# Minibinder mutants against a nucleoside phosphorylase domain-containing protein

Target, a nucleoside phosphorylase domain-containing protein: MSTRNIHTLIHTALVAEAKPIIGHFKLRCTAKQPFNLYENEHIALIVSGMGSQNSKEALLYALSLYEPHVAINIGIAGCVDRSIAKGTLFCTTQEGLGMPFASCSSHPKALEDALHVKTTLVDMEADIFIQTLPNPIKTYVFKVVSDHLEDTIPSKTDVGNWVTKSIKLWEKYVRYEP

Starting binder: MNFFEKLFRSDKSISKQEIEEALAEYVKESGLDPDDESFEDLVDLIRSIVRYARYNDDYDLVKKFLQ

Structure prediction before any mutation:
Amino acid sequence: MSTRNIHTLIHTALVAEAKPIIGHFKLRCTAKQPFNLYENEHIALIVSGMGSQNSKEALLYALSLYEPHVAINIGIAGCVDRSIAKGTLFCTTQEGLGMPFASCSSHPKALEDALHVKTTLVDMEADIFIQTLPNPIKTYVFKVVSDHLEDTIPSKTDVGNWVTKSIKLWEKYVRYEP
Amino acid sequence: MNFFEKLFRSDKSISKQEIEEALAEYVKESGLDPDDESFEDLVDLIRSIVRYARYNDDYDLVKKFLQ
Repeated sequence: MSTRNIHTLIHTALVAEAKPIIGHFKLRCTAKQPFNLYENEHIALIVSGMGSQNSKEALLYALSLYEPHVAINIGIAGCVDRSIAKGTLFCTTQEGLGMPFASCSSHPKALEDALHVKTTLVDMEADIFIQTLPNPIKTYVFKVVSDHLEDTIPSKTDVGNWVTKSIKLWEKYVRYEP
Repeated sequence: MNFFEKLFRSDKSISKQEIEEALAEYVKESGLDPDDESFEDLVDLIRSIVRYARYNDDYDLVKKFLQ
């Protein structure tokens, strides 16, 4: 498969986040080492593993293979506002898209409380995703609320369902095909 | 399959309290004090391992931890 046709790079930290996206876009596995890679004609998806170091390494590896015009990070995040339902989708990079905006900060571990958090959302990789991808690649970060920092570990099924439902809201930012 | 293997293979939402209660019962039989500060560190470690194993389908890491 020619990599010069890849227009969009999708980054997920977790396999559970990737599975619904792989199914939706009909991506097929093209590598498992050093990272899991999935592709169709126009989209590549890389699964990095948790945390900023894994995400940076995966993104640099993906940039060695592809010249994408668009990059999307999609995953779950903790939300300090308890009035916001789990499964709610936000964009954290810009306003005025087809879903609401929320601020997000990345942290080295899953937070257990909102003390000292100044953003609405917390995750472990969005900041490094933005920092690693060079201009002029258009970047988007989409986050689905998975918890309210009360330290409940969501089921894998819930994570999959939340990401699945989110796709209809962000898929149009995966470049349209002619 | 021991208790921790069943916990890590479950696809239920798991609270910190549920892990604390399960660990407290386990350590009570061993003579450890569940109110010890090291108990909280162990709870945090177990929660990290559950998160990793669940979301990456890597149950073999759980088996290594339990040894």

All structures were predicted, and each effect came from comparing modelled interfaces rather than from measurement.

## Helix 3 and the loop before helix 2

For Y55R, the model expected binding to fall. In helix 3 of the starting binder, Y55 lay against target L14, A16, I153, P154, K156 and V159, with hydrogen bonds to the backbone of V15, A16 and P154. The mutant could not be placed reliably, suggesting that a flexible, charged side chain suited this largely nonpolar site poorly.

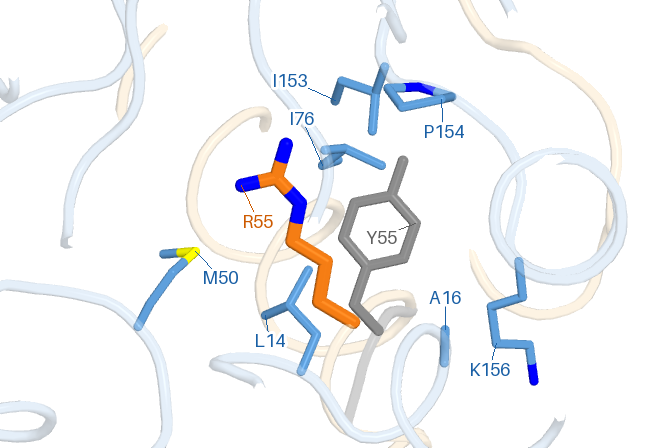
Y55R among target residues including L14, I153 and P154, with the old side chain gray, the new one orange and the target's residues blue. The close-ups each come from a single predicted structure, whose polar contacts are dashed; some don't hold up in repeat predictions, and the text doesn't count them.

When it came to R54G, predicted binding got worse. Binder R54, also in helix 3, had hydrogen-bonded to the backbone of target I153 and P154 and touched S155 and K156. No dependable binding mode emerged for glycine, which has no side chain to make such contacts and also tends to destabilize helices.

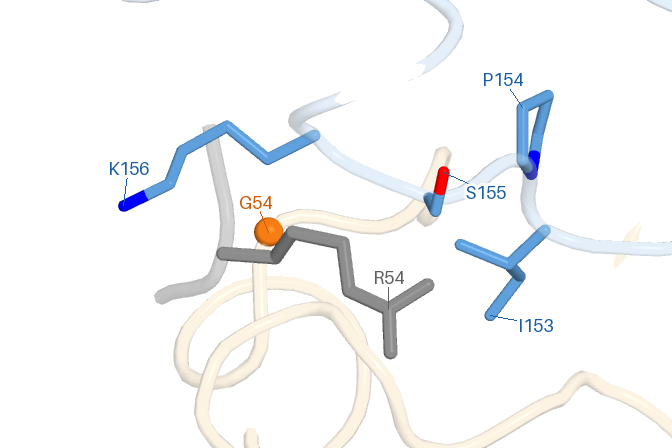
R54G laid onto the earlier design's pose, beside target I153, P154, S155 and K156.

D11T was flagged for a possible loss of predicted affinity. From a binder loop, D11 had hydrogen-bonded to the backbone of target K156 and T157 and to the T157 side chain. The mutant's position was uncertain. A carboxylate readily accepts hydrogen bonds from the start of a helix, and neutral threonine probably substituted poorly.

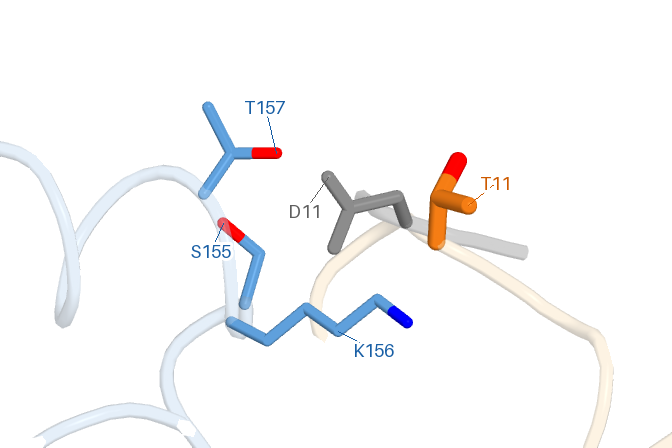
D11T beside target S155, K156 and T157.

According to the prediction, S13N+R54K made the binder worse at holding the target. Binder loop residue S13 had only grazed target T152 to S155, whereas R54 bonded to that segment's backbone. Lysine kept the charge but lacked arginine's broad hydrogen-bonding group. The complex was not reliably modelled, and the loss could not be assigned to either mutation.

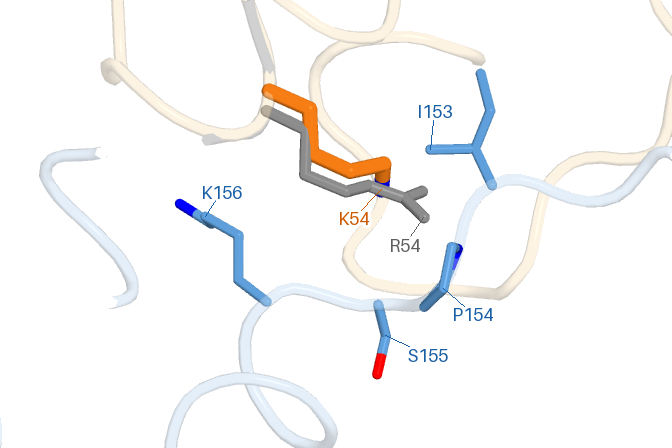
R54K, from the double mutant, beside target I153, P154, S155 and K156.

With I14F+V50A, the modelled binder held the target less firmly. Both binder positions had met target I153, loop residue I14 through a main-chain hydrogen bond and V50 through nonpolar contact from helix 3. The mutant had no trustworthy placement. Crowding by phenylalanine or a gap left by alanine could have been responsible, and the starting design remained the running best.

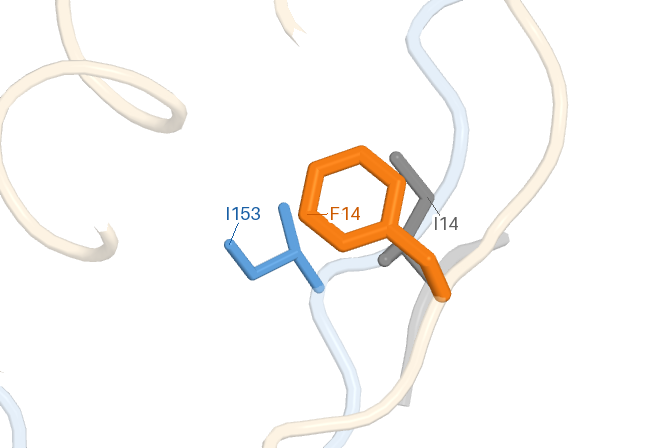
I14F, from the double mutant, beside target I153.

## Helix 3 and the target's loops

For N56M, the model expected binding to rise. At the end of binder helix 3, N56 had scarcely reached target A13, L14 and V15. Methionine settled against L14, V15 and G49, so its longer, nonpolar side chain plausibly covered surface that asparagine had left unused. Binder Y55 also gained contact with target M50, and a like-charge approach between binder D44 and target E112 disappeared. This mutant became the running best.

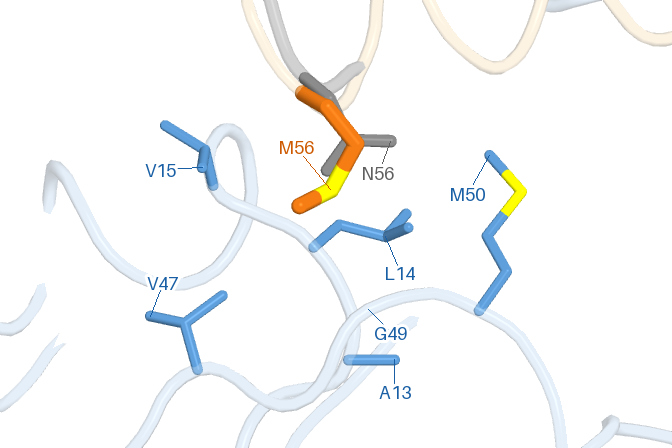
N56M near target A13, L14, V15, G49 and M50.

With R47N, predicted binding got much worse. Binder R47, in helix 3, had formed a salt bridge with target E112, and the mutant could not be positioned with confidence. Short, neutral asparagine probably gave up that interaction without supplying another.

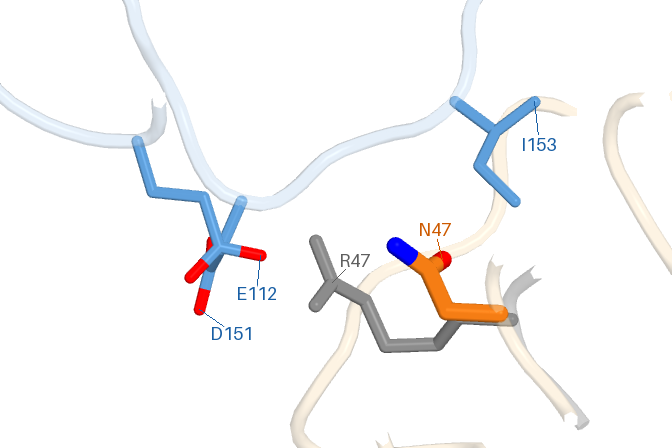
R47N near target E112, D151 and I153.

S15T was flagged as likely to leave predicted affinity about the same. At this binder loop position, serine and threonine alike only brushed target D151 and T152. The added methyl group apparently had little to engage, and the mutation was not kept.

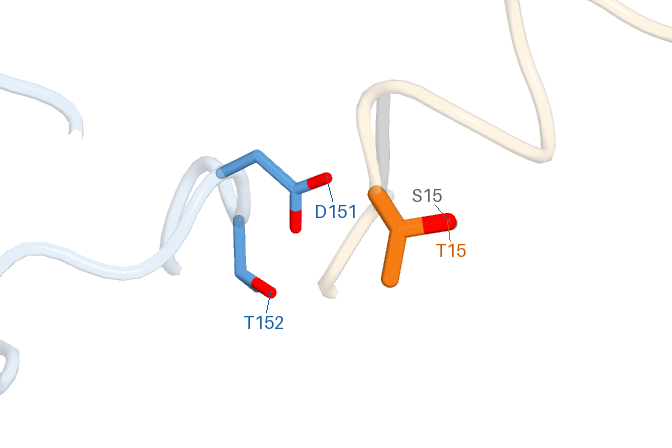
S15T beside target D151 and T152.

According to the prediction, R54W made the binder far worse at holding the target. No reliable complex was obtained. Tryptophan offered bulk, but its rigid ring probably could not reproduce arginine's hydrogen bonds to the backbone of target I153 and P154.

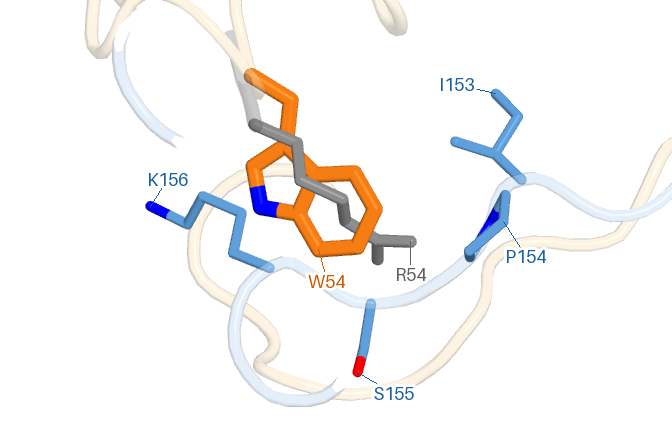
R54W beside target I153, P154, S155 and K156.

## Helices 2 and 3 around target D151 and I153

With K16L, the modelled binder held the target less firmly. In binder helix 2, leucine retained lysine's main-chain hydrogen bond and packing with target D151, so the direct contacts did not explain the loss. However, binder D44 again approached target E112, and removing a positive charge may have been unfavorable in this acidic neighborhood.

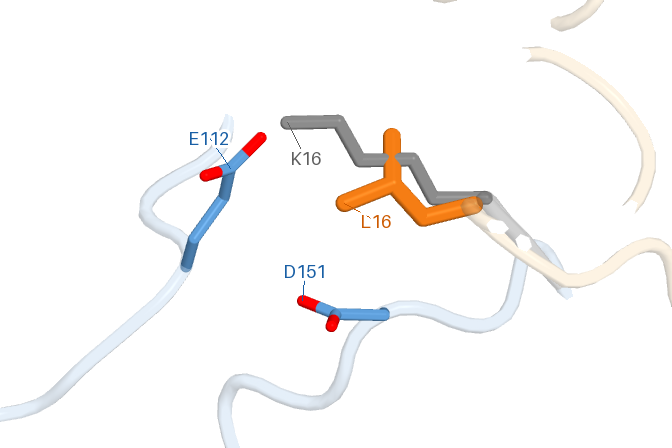
K16L near target E112 and D151.

For Y55I, the model expected binding to fall sharply. In the running best, binder Y55 was surrounded by target L14, M50, I153, P154 and V159, but the isoleucine mutant had no credible placement. Together with Y55R, this suggested that the site needed a broad, flat ring, and that nonpolar character alone was insufficient.

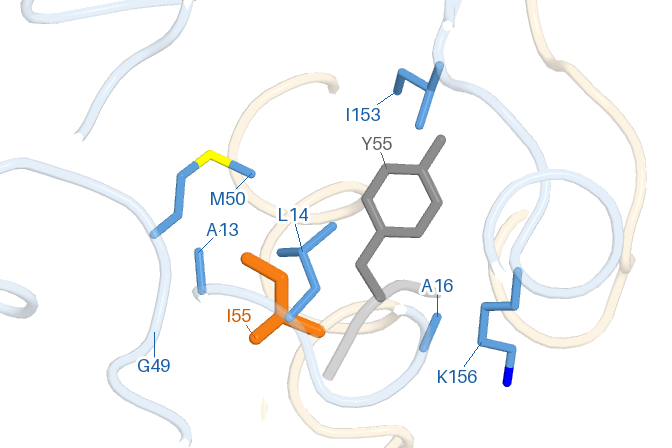
Y55I among target residues including L14, A16, M50 and I153.

When it came to R47Y, predicted binding got better. The salt bridge to target E112 was replaced by hydrogen bonds to the backbone of target D151 and T152 and by packing against D151 and I153. The charge at binder position 47 was therefore dispensable. Tyrosine apparently had the reach and surface to make substitute contacts that asparagine could not. R47Y joined N56M in the running best.

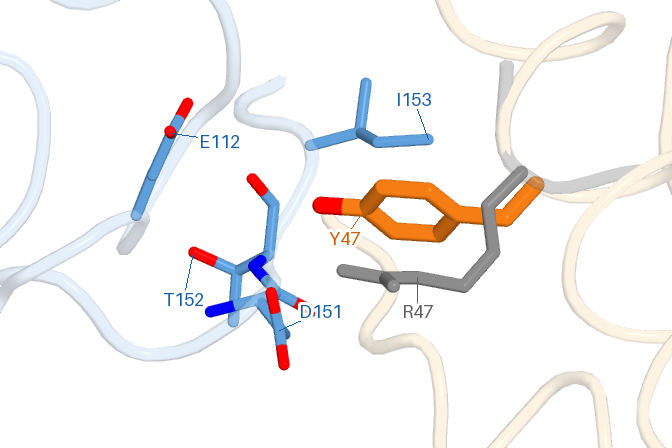
R47Y near target E112, D151, T152 and I153.

## The target-facing side of helix 3

R54I was flagged for a possible large loss of predicted affinity. Isoleucine touched only target K156, and the hydrogen bonds to the backbone of I153 and P154 were gone. Binder D11 also lost its packing against target S155 and K156, as did binder I14 against I153. Arginine thus appeared to steady neighboring contacts as well as make its own.

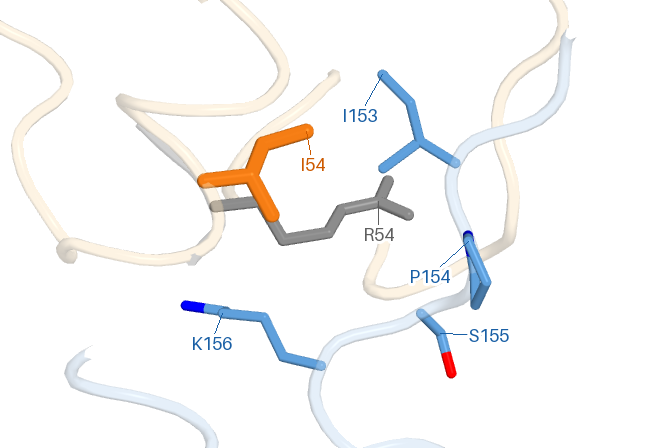
R54I beside target I153, P154, S155 and K156.

According to the prediction, E40K+Y55F made the binder better at holding the target. Binder position 40, in helix 3, made no consistent target contact with either side chain. F55 kept the main-chain bonds to target V15 and A16 and the packing with L14 and P154. It gained I76 but lost I153, V159 and the hydrogen bond to P154. Elsewhere, binder D57 came to rest against target K19, while binder R54 lost contact with S155 and K156.

The ring may have sat more comfortably without its hydroxyl, or the charge reversal may have helped from a distance. Neither mutation was tested alone, and both were carried into the running best.

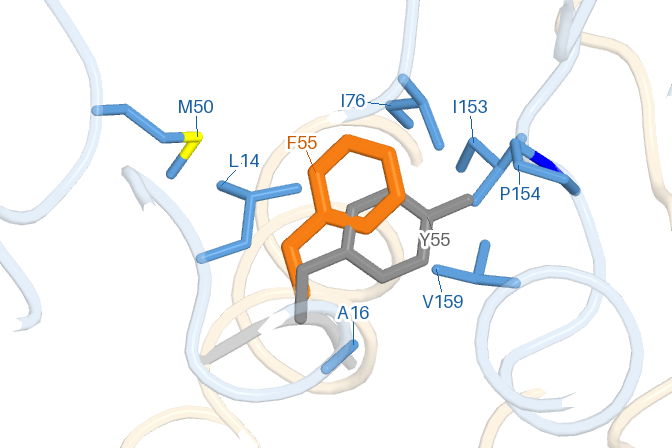
Y55F, from the double mutant, among target residues including L14, I76, P154 and V159.

With R51Y, the modelled binder held the target about as firmly. In binder helix 3, tyrosine kept arginine's contact with target I153 and added M50. Binder R54 regained target S155 and K156, and F55 picked up A16, but F55 lost I76 and binder D57 no longer rested against K19. These shifts seemed to cancel, and the mutation was not kept.

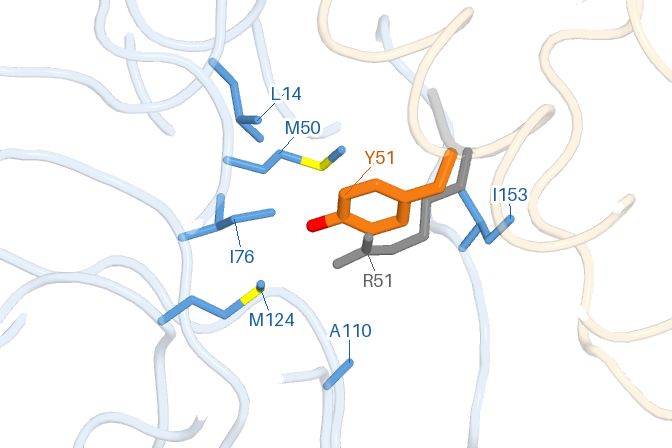
R51Y near target residues including M50, I76 and I153.

## The complex and the target's preferences

The best design overall carried E40K+R47Y+Y55F+N56M. It had a confidently modelled interface and was predicted to bind far better than the starting design.

Final binder: MNFFEKLFRSDKSISKQEIEEALAEYVKESGLDPDDESFKDLVDLIYSIVRYARFMDDYDLVKKFLQ

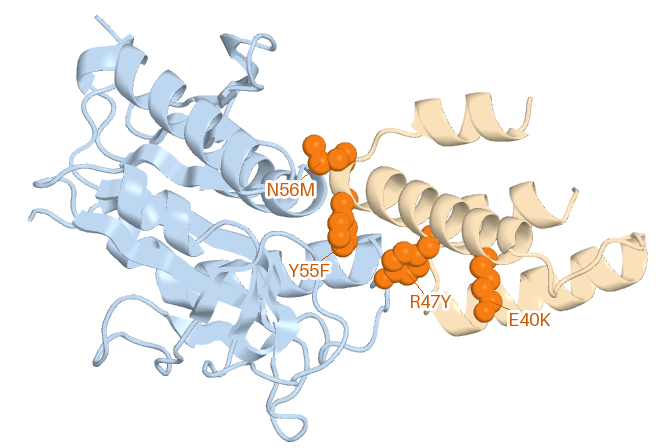
The whole final complex, with the target pale blue, the binder pale orange and the side chains that differ from the start as orange spheres.

The predictions favored a binder that hydrogen-bonded along the exposed backbone of target D151 to T157 while covering the nonpolar patch around L14, V15 and I76. For the backbone segment, they favored binder D11, R54 and Y47, supported by main-chain bonds from I14 and K16. For the patch, they favored an aromatic ring at binder position 55 and a long nonpolar side chain, methionine, at 56. Binder V50 and R51 covered target I153. In the final model, binder K16 formed a salt bridge with target D151, and binder D57, never varied, did so with K19 and K156.

The predictions argued against replacing binder R54, putting arginine or isoleucine at 55, shortening 47 to asparagine, and removing the charge at 11 or 16. They also disfavored I14F+V50A as a pair. Binder positions 15 and 51 tolerated the substitutions tried, without predicted benefit.